# Shaping a minibinder against interleukin-1 receptor type 1

The starting design was an 80-residue minibinder that lay with its first helix across the strands and loops of an Ig-like C2-type domain of human interleukin-1 receptor type 1.

Target sequence: PVIVSPANETMEVDLGSQIQLICNVTGQLSDIAYWKWNGSVIDEDDPVLGEDYYSVENPANKRRSTLITVLNISEIESRFYKHPFTCFAKNTHGIDAAYIQLI

Starting binder sequence: NHSKSLFKGPAEQPLQRALLELIQDARVDALKVRYFARGQADALEASGGSKRLIRMLRRIERIAKEENLRLDRLARRVAA

On helix 1, binder Q24 and R27 hydrogen-bonded to the backbone of target V41. Binder V28 rested on target Y34, binder K32 and Y35 on target I32, and binder F36 on target L29. Binder R34 and R38, joined by K65 from helix 2, formed salt bridges with an acidic target loop containing E44 and D45.

All structures and binding outcomes here are computed predictions, not measurements. Each mutant was made from the best design so far, called the parent, and compared with it.

## Helix 1 between the acidic loop and target I32

The binder change R34M ranked far worse than the parent. From helix 1, the arginine had lain against target E44 and formed salt bridges with E44 and D45. Methionine is also long and flexible but has no charge, and the mutant could not be placed reliably on the target. This suggested that the acidic loop needed a positive partner here. R34 stayed.

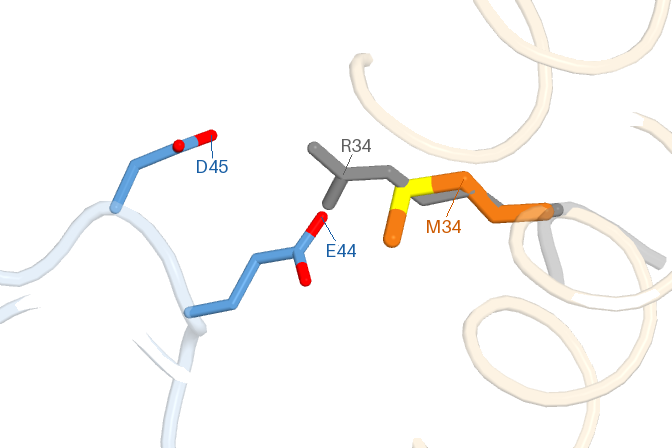
R34M, laid onto the parent's pose near target E44 and D45, with the old side chain in gray, the new one in orange and target residues in blue. Only one of the repeated predictions is pictured each time, with dashes for its possible hydrogen bonds; only those that persist from model to model count as bonds in the text.

K32Q, also on helix 1, ranked better and became the parent. Glutamine kept the lysine's packing against target I32 and added a hydrogen bond to the backbone of target S30. Elsewhere, binder R27 gained a salt bridge with target D43, and binder F36 settled against target S30. An amide is a good partner for exposed loop backbone, and it may have helped seat the whole helix.

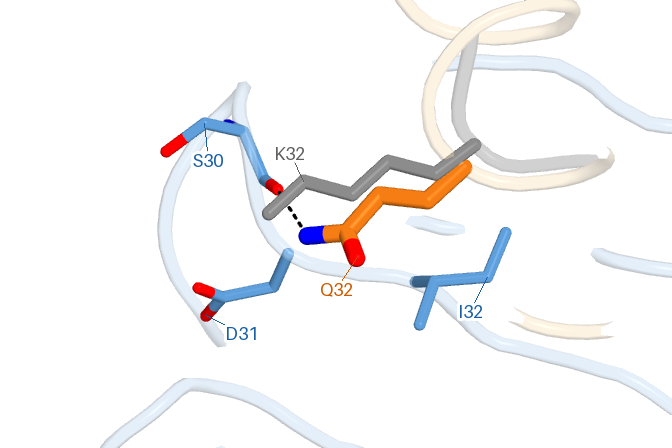
K32Q beside target S30, D31 and I32.

With Y35M, the design ranked worse, so the tyrosine was kept. Its ring had reached from helix 1 to target I32 and Y54, whereas methionine retained only the packing on I32. A slender, flexible side chain probably covered this patch less well than a broad aromatic one.

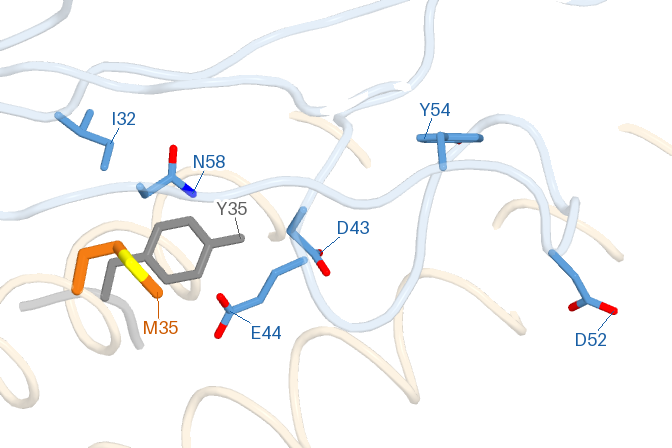
Y35M among target residues including I32, D52 and Y54.

A mutant combining Y35V and Q40R on helix 1 with N68Y on helix 2 ranked far worse and was dropped. In the parent, binder Y35 had packed against target I32 and Y54, binder Q40 had grazed target L29, and binder N68 had hydrogen-bonded to target D43. No dependable bound arrangement emerged for the mutant. Valine's short reach or the replacement of a small amide with a bulky ring could have contributed, but the effects could not be separated.

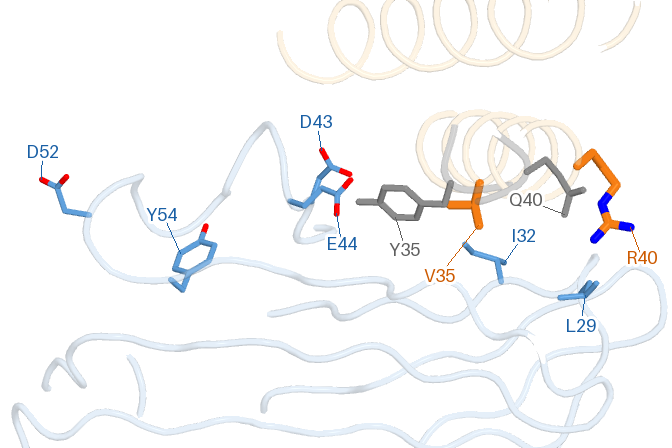
Y35V and Q40R with target residues including L29, I32 and Y54.

## The rim near target D45 and K90

L69Q, on helix 2, ranked about the same and was not carried forward. The leucine had no consistent contact with the target in this parent, and glutamine only brushed target D45. With so little contact either way, a polar side chain apparently served about as well as a hydrophobic one.

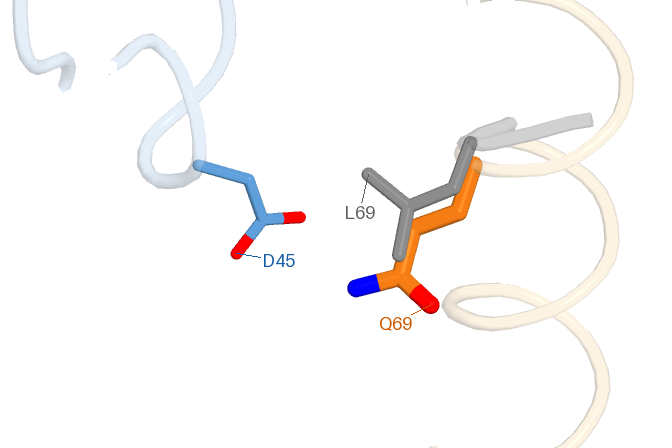
L69Q near target D45.

Together, P14K and D29P on helix 1 and S50D in a binder loop ranked better, and all three entered the parent. Binder D29 had made glancing contact with target K90, but none of the new residues touched the target consistently, and binder Q24 lost its packing against target V41. The contacts therefore did not explain the gain. Moving a proline and redistributing charge might have altered the binder's own shape or stability, though no single change could be credited.

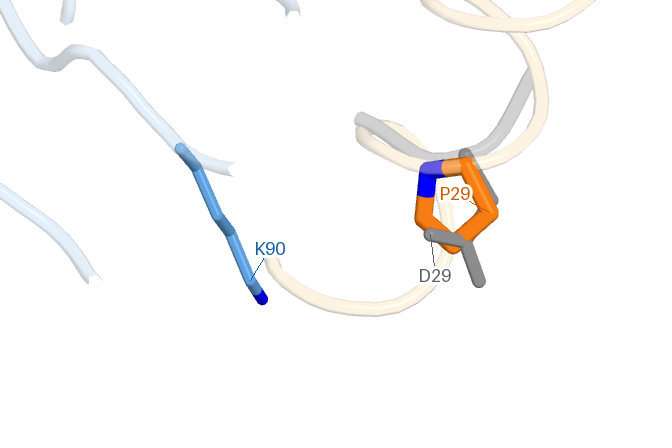
D29P near target K90.

## The face of helix 1 opposite target L29, Y34 and D43

The V28P mutant ranked worse, leaving valine in place on helix 1. Valine had packed against target Y34, and proline did so too while also reaching target V41, so lost contact was not the explanation. Proline lacks the backbone NH used in helical hydrogen bonding, and placing it directly before binder P29 may have strained this stretch.

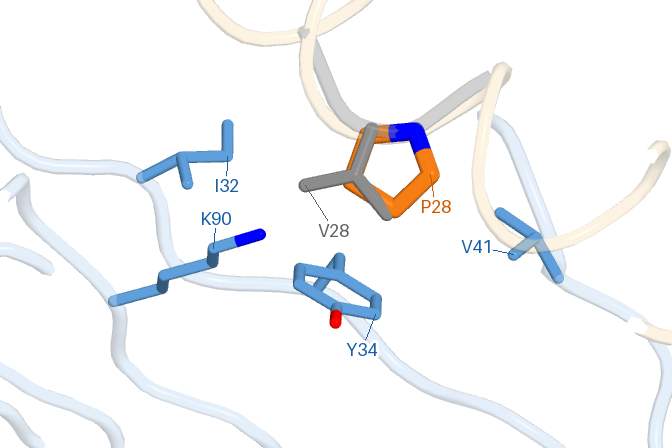
V28P with target I32, Y34, V41 and K90.

L31E ranked far worse and was discarded. The helix 1 leucine had rested against target D43, while the glutamate mutant had no well-defined position on the target. The change would have brought a negative charge up to an already acidic loop, so repulsion and the cost of partly burying a carboxylate were plausible causes.

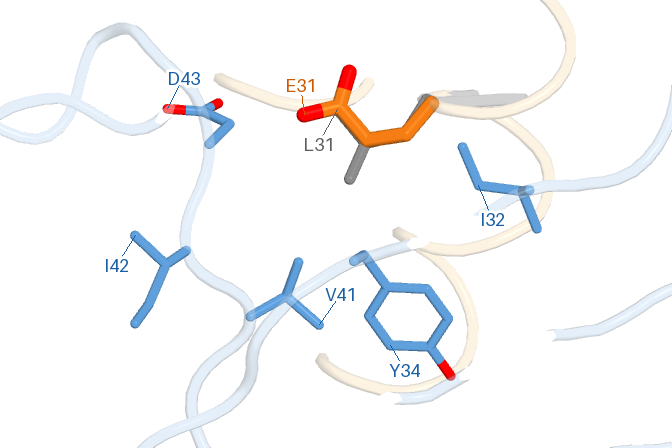
L31E, laid onto the parent's pose, with target I32, Y34, V41, I42 and D43.

Making Y35E, F36I and R38K at once on helix 1 gave a mutant that ranked far worse. The parent's Y35 had covered target I32 and Y54, its F36 had covered target L29 and S30, and its R38 had paired with target E44. The mutant's placement was too uncertain to read new contacts. Lysine preserved a positive charge, but both aromatic rings were gone and an acid had been added near an acidic surface. Any of the changes could have mattered, and none was kept.

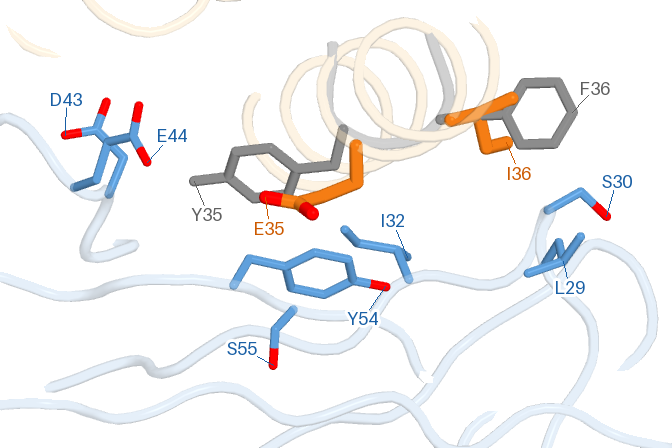
Y35E and F36I, laid onto the parent's pose, with target residues including L29, S30, I32 and Y54.

Q32L ranked far worse, and glutamine remained. Leucine still packed against target I32, but its hydrocarbon side chain could not hydrogen-bond to the backbone of target S30. Binder F36 also lost its packing on that serine. These same contacts had appeared with K32Q, which strengthened the inference that the amide held helix 1 against this loop in a way that packing alone could not.

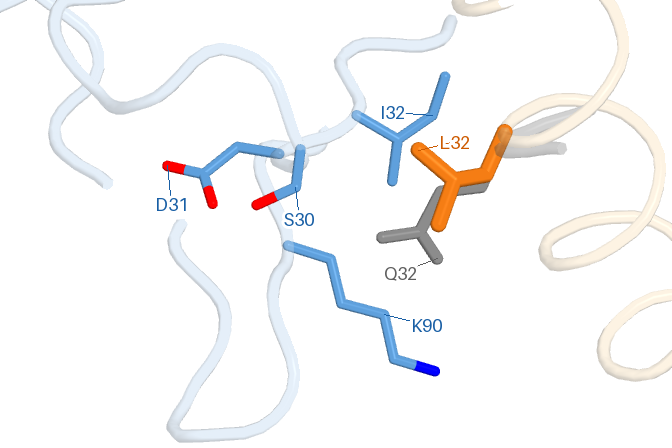
Q32L with target S30, D31, I32 and K90.

The helix 1 combination of V28Y, Q32S and F36T ranked far worse and was set aside. It replaced binder residues that had engaged target Y34, I32, S30 and L29, and it yielded no trustworthy model of the complex. Tyrosine might have crowded the valine's site, while serine and threonine might have been too short to reach their predecessors' partners. The individual effects remained unknown.

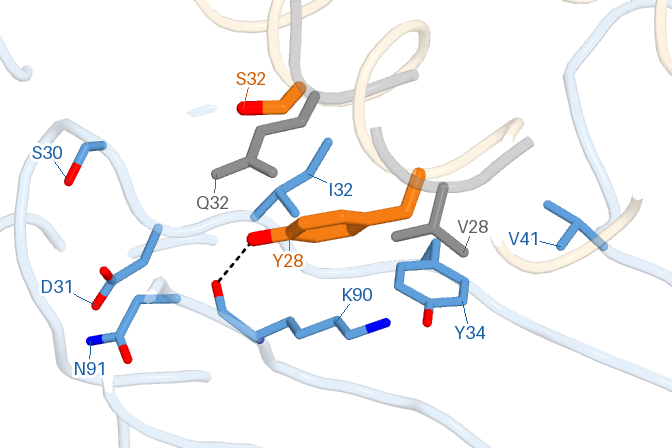
V28Y and Q32S with target residues including S30, I32 and Y34.

With L31P, the design ranked far worse, so leucine was retained. Where the leucine had packed against target D43, no contacts could be assigned to proline because the binder's position was uncertain. Proline may have distorted helix 1, but taken with L31E, the result also pointed to a need for leucine's nonpolar bulk at this spot.

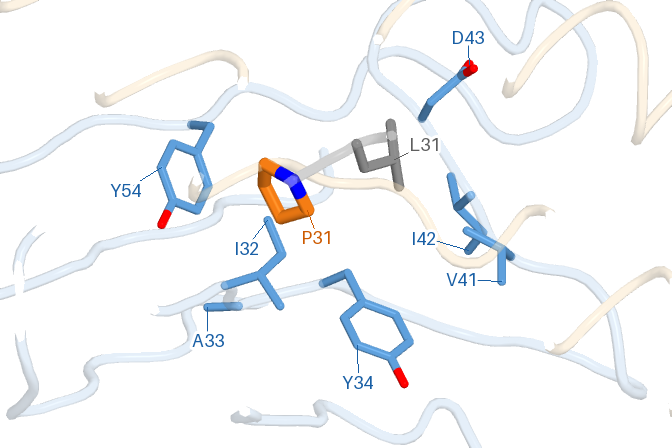
L31P, laid onto the parent's pose, with target residues including I32, Y34 and D43.

F36W ranked far worse and was not adopted. Phenylalanine had fitted against target L29 and S30, whereas tryptophan merely skimmed L29. The larger ring system thus made less contact, probably because it could not sit against the loop at the angle helix 1 allowed. Aromatic character alone did not appear to be enough.

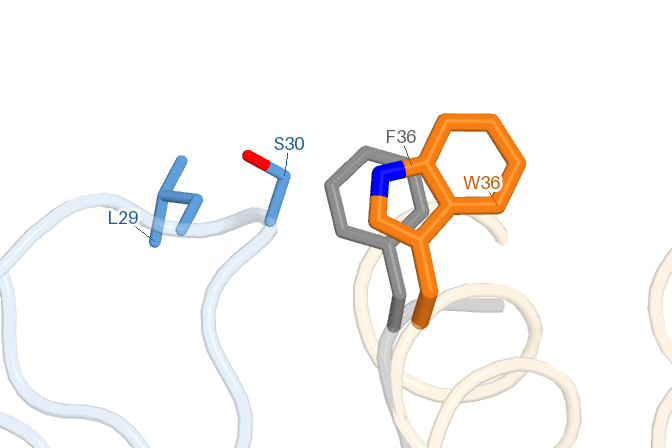
F36W beside target L29 and S30.

## Both helices around the acidic loop

D72K, on helix 2, ranked better and was carried forward. The aspartate had made no lasting contact with the target, but lysine lay against target D43 and formed a salt bridge with it. Binder K65 lost its salt bridge with target D45 in the process. Replacing a short acid with a long, positive side chain near the acidic loop apparently outweighed that loss.

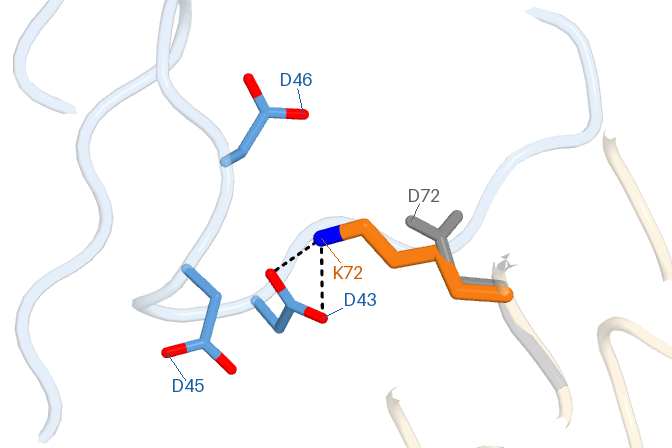
D72K with target D43, D45 and D46.

A mutant carrying F36N and R38Y on helix 1 and K65R on helix 2 ranked far worse, and the parent stood. Binder N36 hydrogen-bonded to the backbone of target L29, in place of the phenylalanine's packing on target L29 and S30. Binder Y38 found no stable partner where arginine had paired with target E44, and binder Y35 lost a hydrogen bond to target E51 that it had made in this parent. Binder R65 did form a salt bridge with target D45, which the lysine had only grazed. The new polar contacts seemingly failed to repay the losses, although the cost could not be assigned to one change.

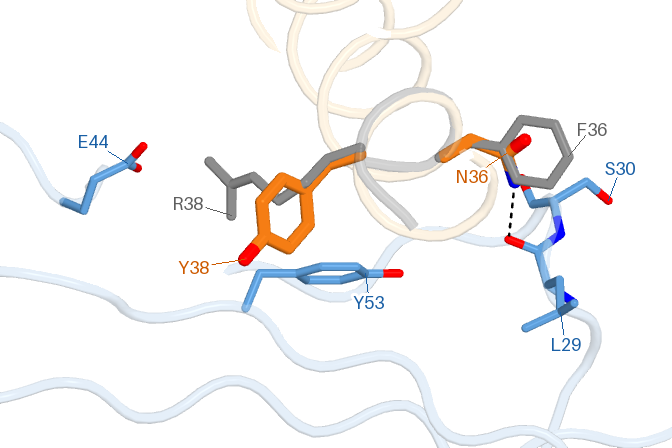
F36N and R38Y with target L29, S30, E44 and Y53.

L31F, F36V and R38L, all on helix 1, together ranked far worse and were rejected. Binder L31 had leaned on target D43, binder F36 on target L29 and S30, and binder R38 had formed a salt bridge with target E44. The mutant settled into no convincing binding mode. All the new side chains were hydrophobic, but one was bulkier, one smaller and one stripped of charge, so poor fit, lost attraction or both could have been responsible.

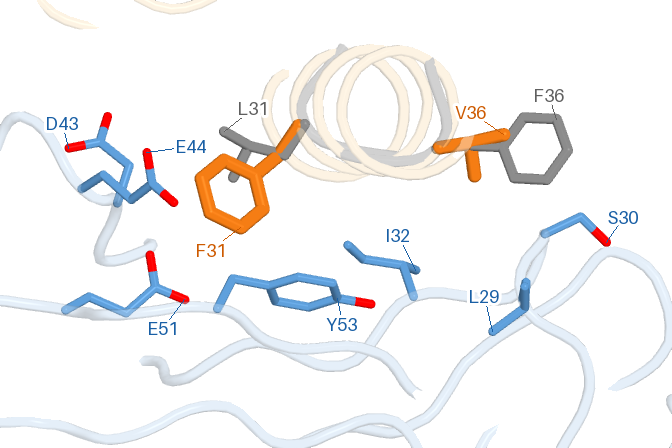
L31F and F36V, laid onto the parent's pose, with target residues including L29, S30 and D43.

The K72H mutant ranked worse, and lysine stayed on helix 2. Histidine lost the packing and salt bridge with target D43 and made no persistent contact of its own. Binder K65 regained its salt bridge with target D45, and binder V28 picked up packing on target I32, without making up the difference. Histidine is shorter than lysine and mostly uncharged at neutral pH, so this position appeared to reward reach and positive charge.

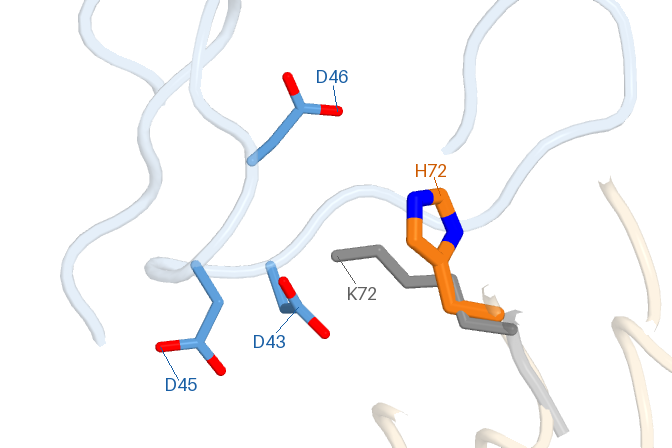
K72H with target D43, D45 and D46.

## The whole interface

The best design overall was the parent produced by D72K, which also carried P14K, D29P, K32Q and S50D. It ranked far better than the starting design, and its interface was predicted with confidence.

Final binder sequence: NHSKSLFKGPAEQKLQRALLELIQDARVPALQVRYFARGQADALEASGGDKRLIRMLRRIERIAKEENLRLKRLARRVAA

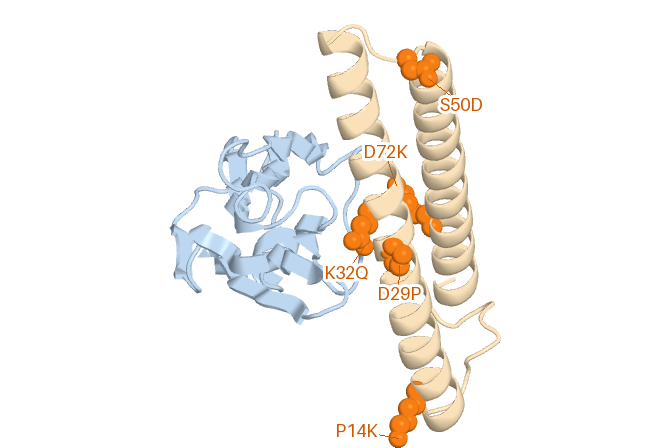
The final complex, with the target in pale blue, the binder in pale orange and side chains that differ from the start as orange spheres.

The predictions favored positive side chains facing the target's acidic D43, E44 and D45. Binder R27, R34, R38 and K72 supplied them, with the clearest evidence coming from single changes at positions 34 and 72. Against the same loop, binder position 31 favored a nonpolar leucine, while binder N68 added a hydrogen bond and binder L69 added packing.

Elsewhere, the predictions favored close fit and hydrogen bonds to the target's backbone. On the binder, that meant valine at 28 against target Y34, glutamine at 32 reaching target S30, tyrosine at 35 over target I32 and Y53, and phenylalanine at 36 against target L29 and S30. Binder Q24 and R27 held the backbone of target V41, though neither was varied.

The binder changes to avoid, by these predictions, were removing the positive charge at 34 or 72, placing an acid at 31, introducing proline at 28 or 31, giving up the amide at 32, trading the ring at 35 for a flexible chain, and enlarging the ring at 36.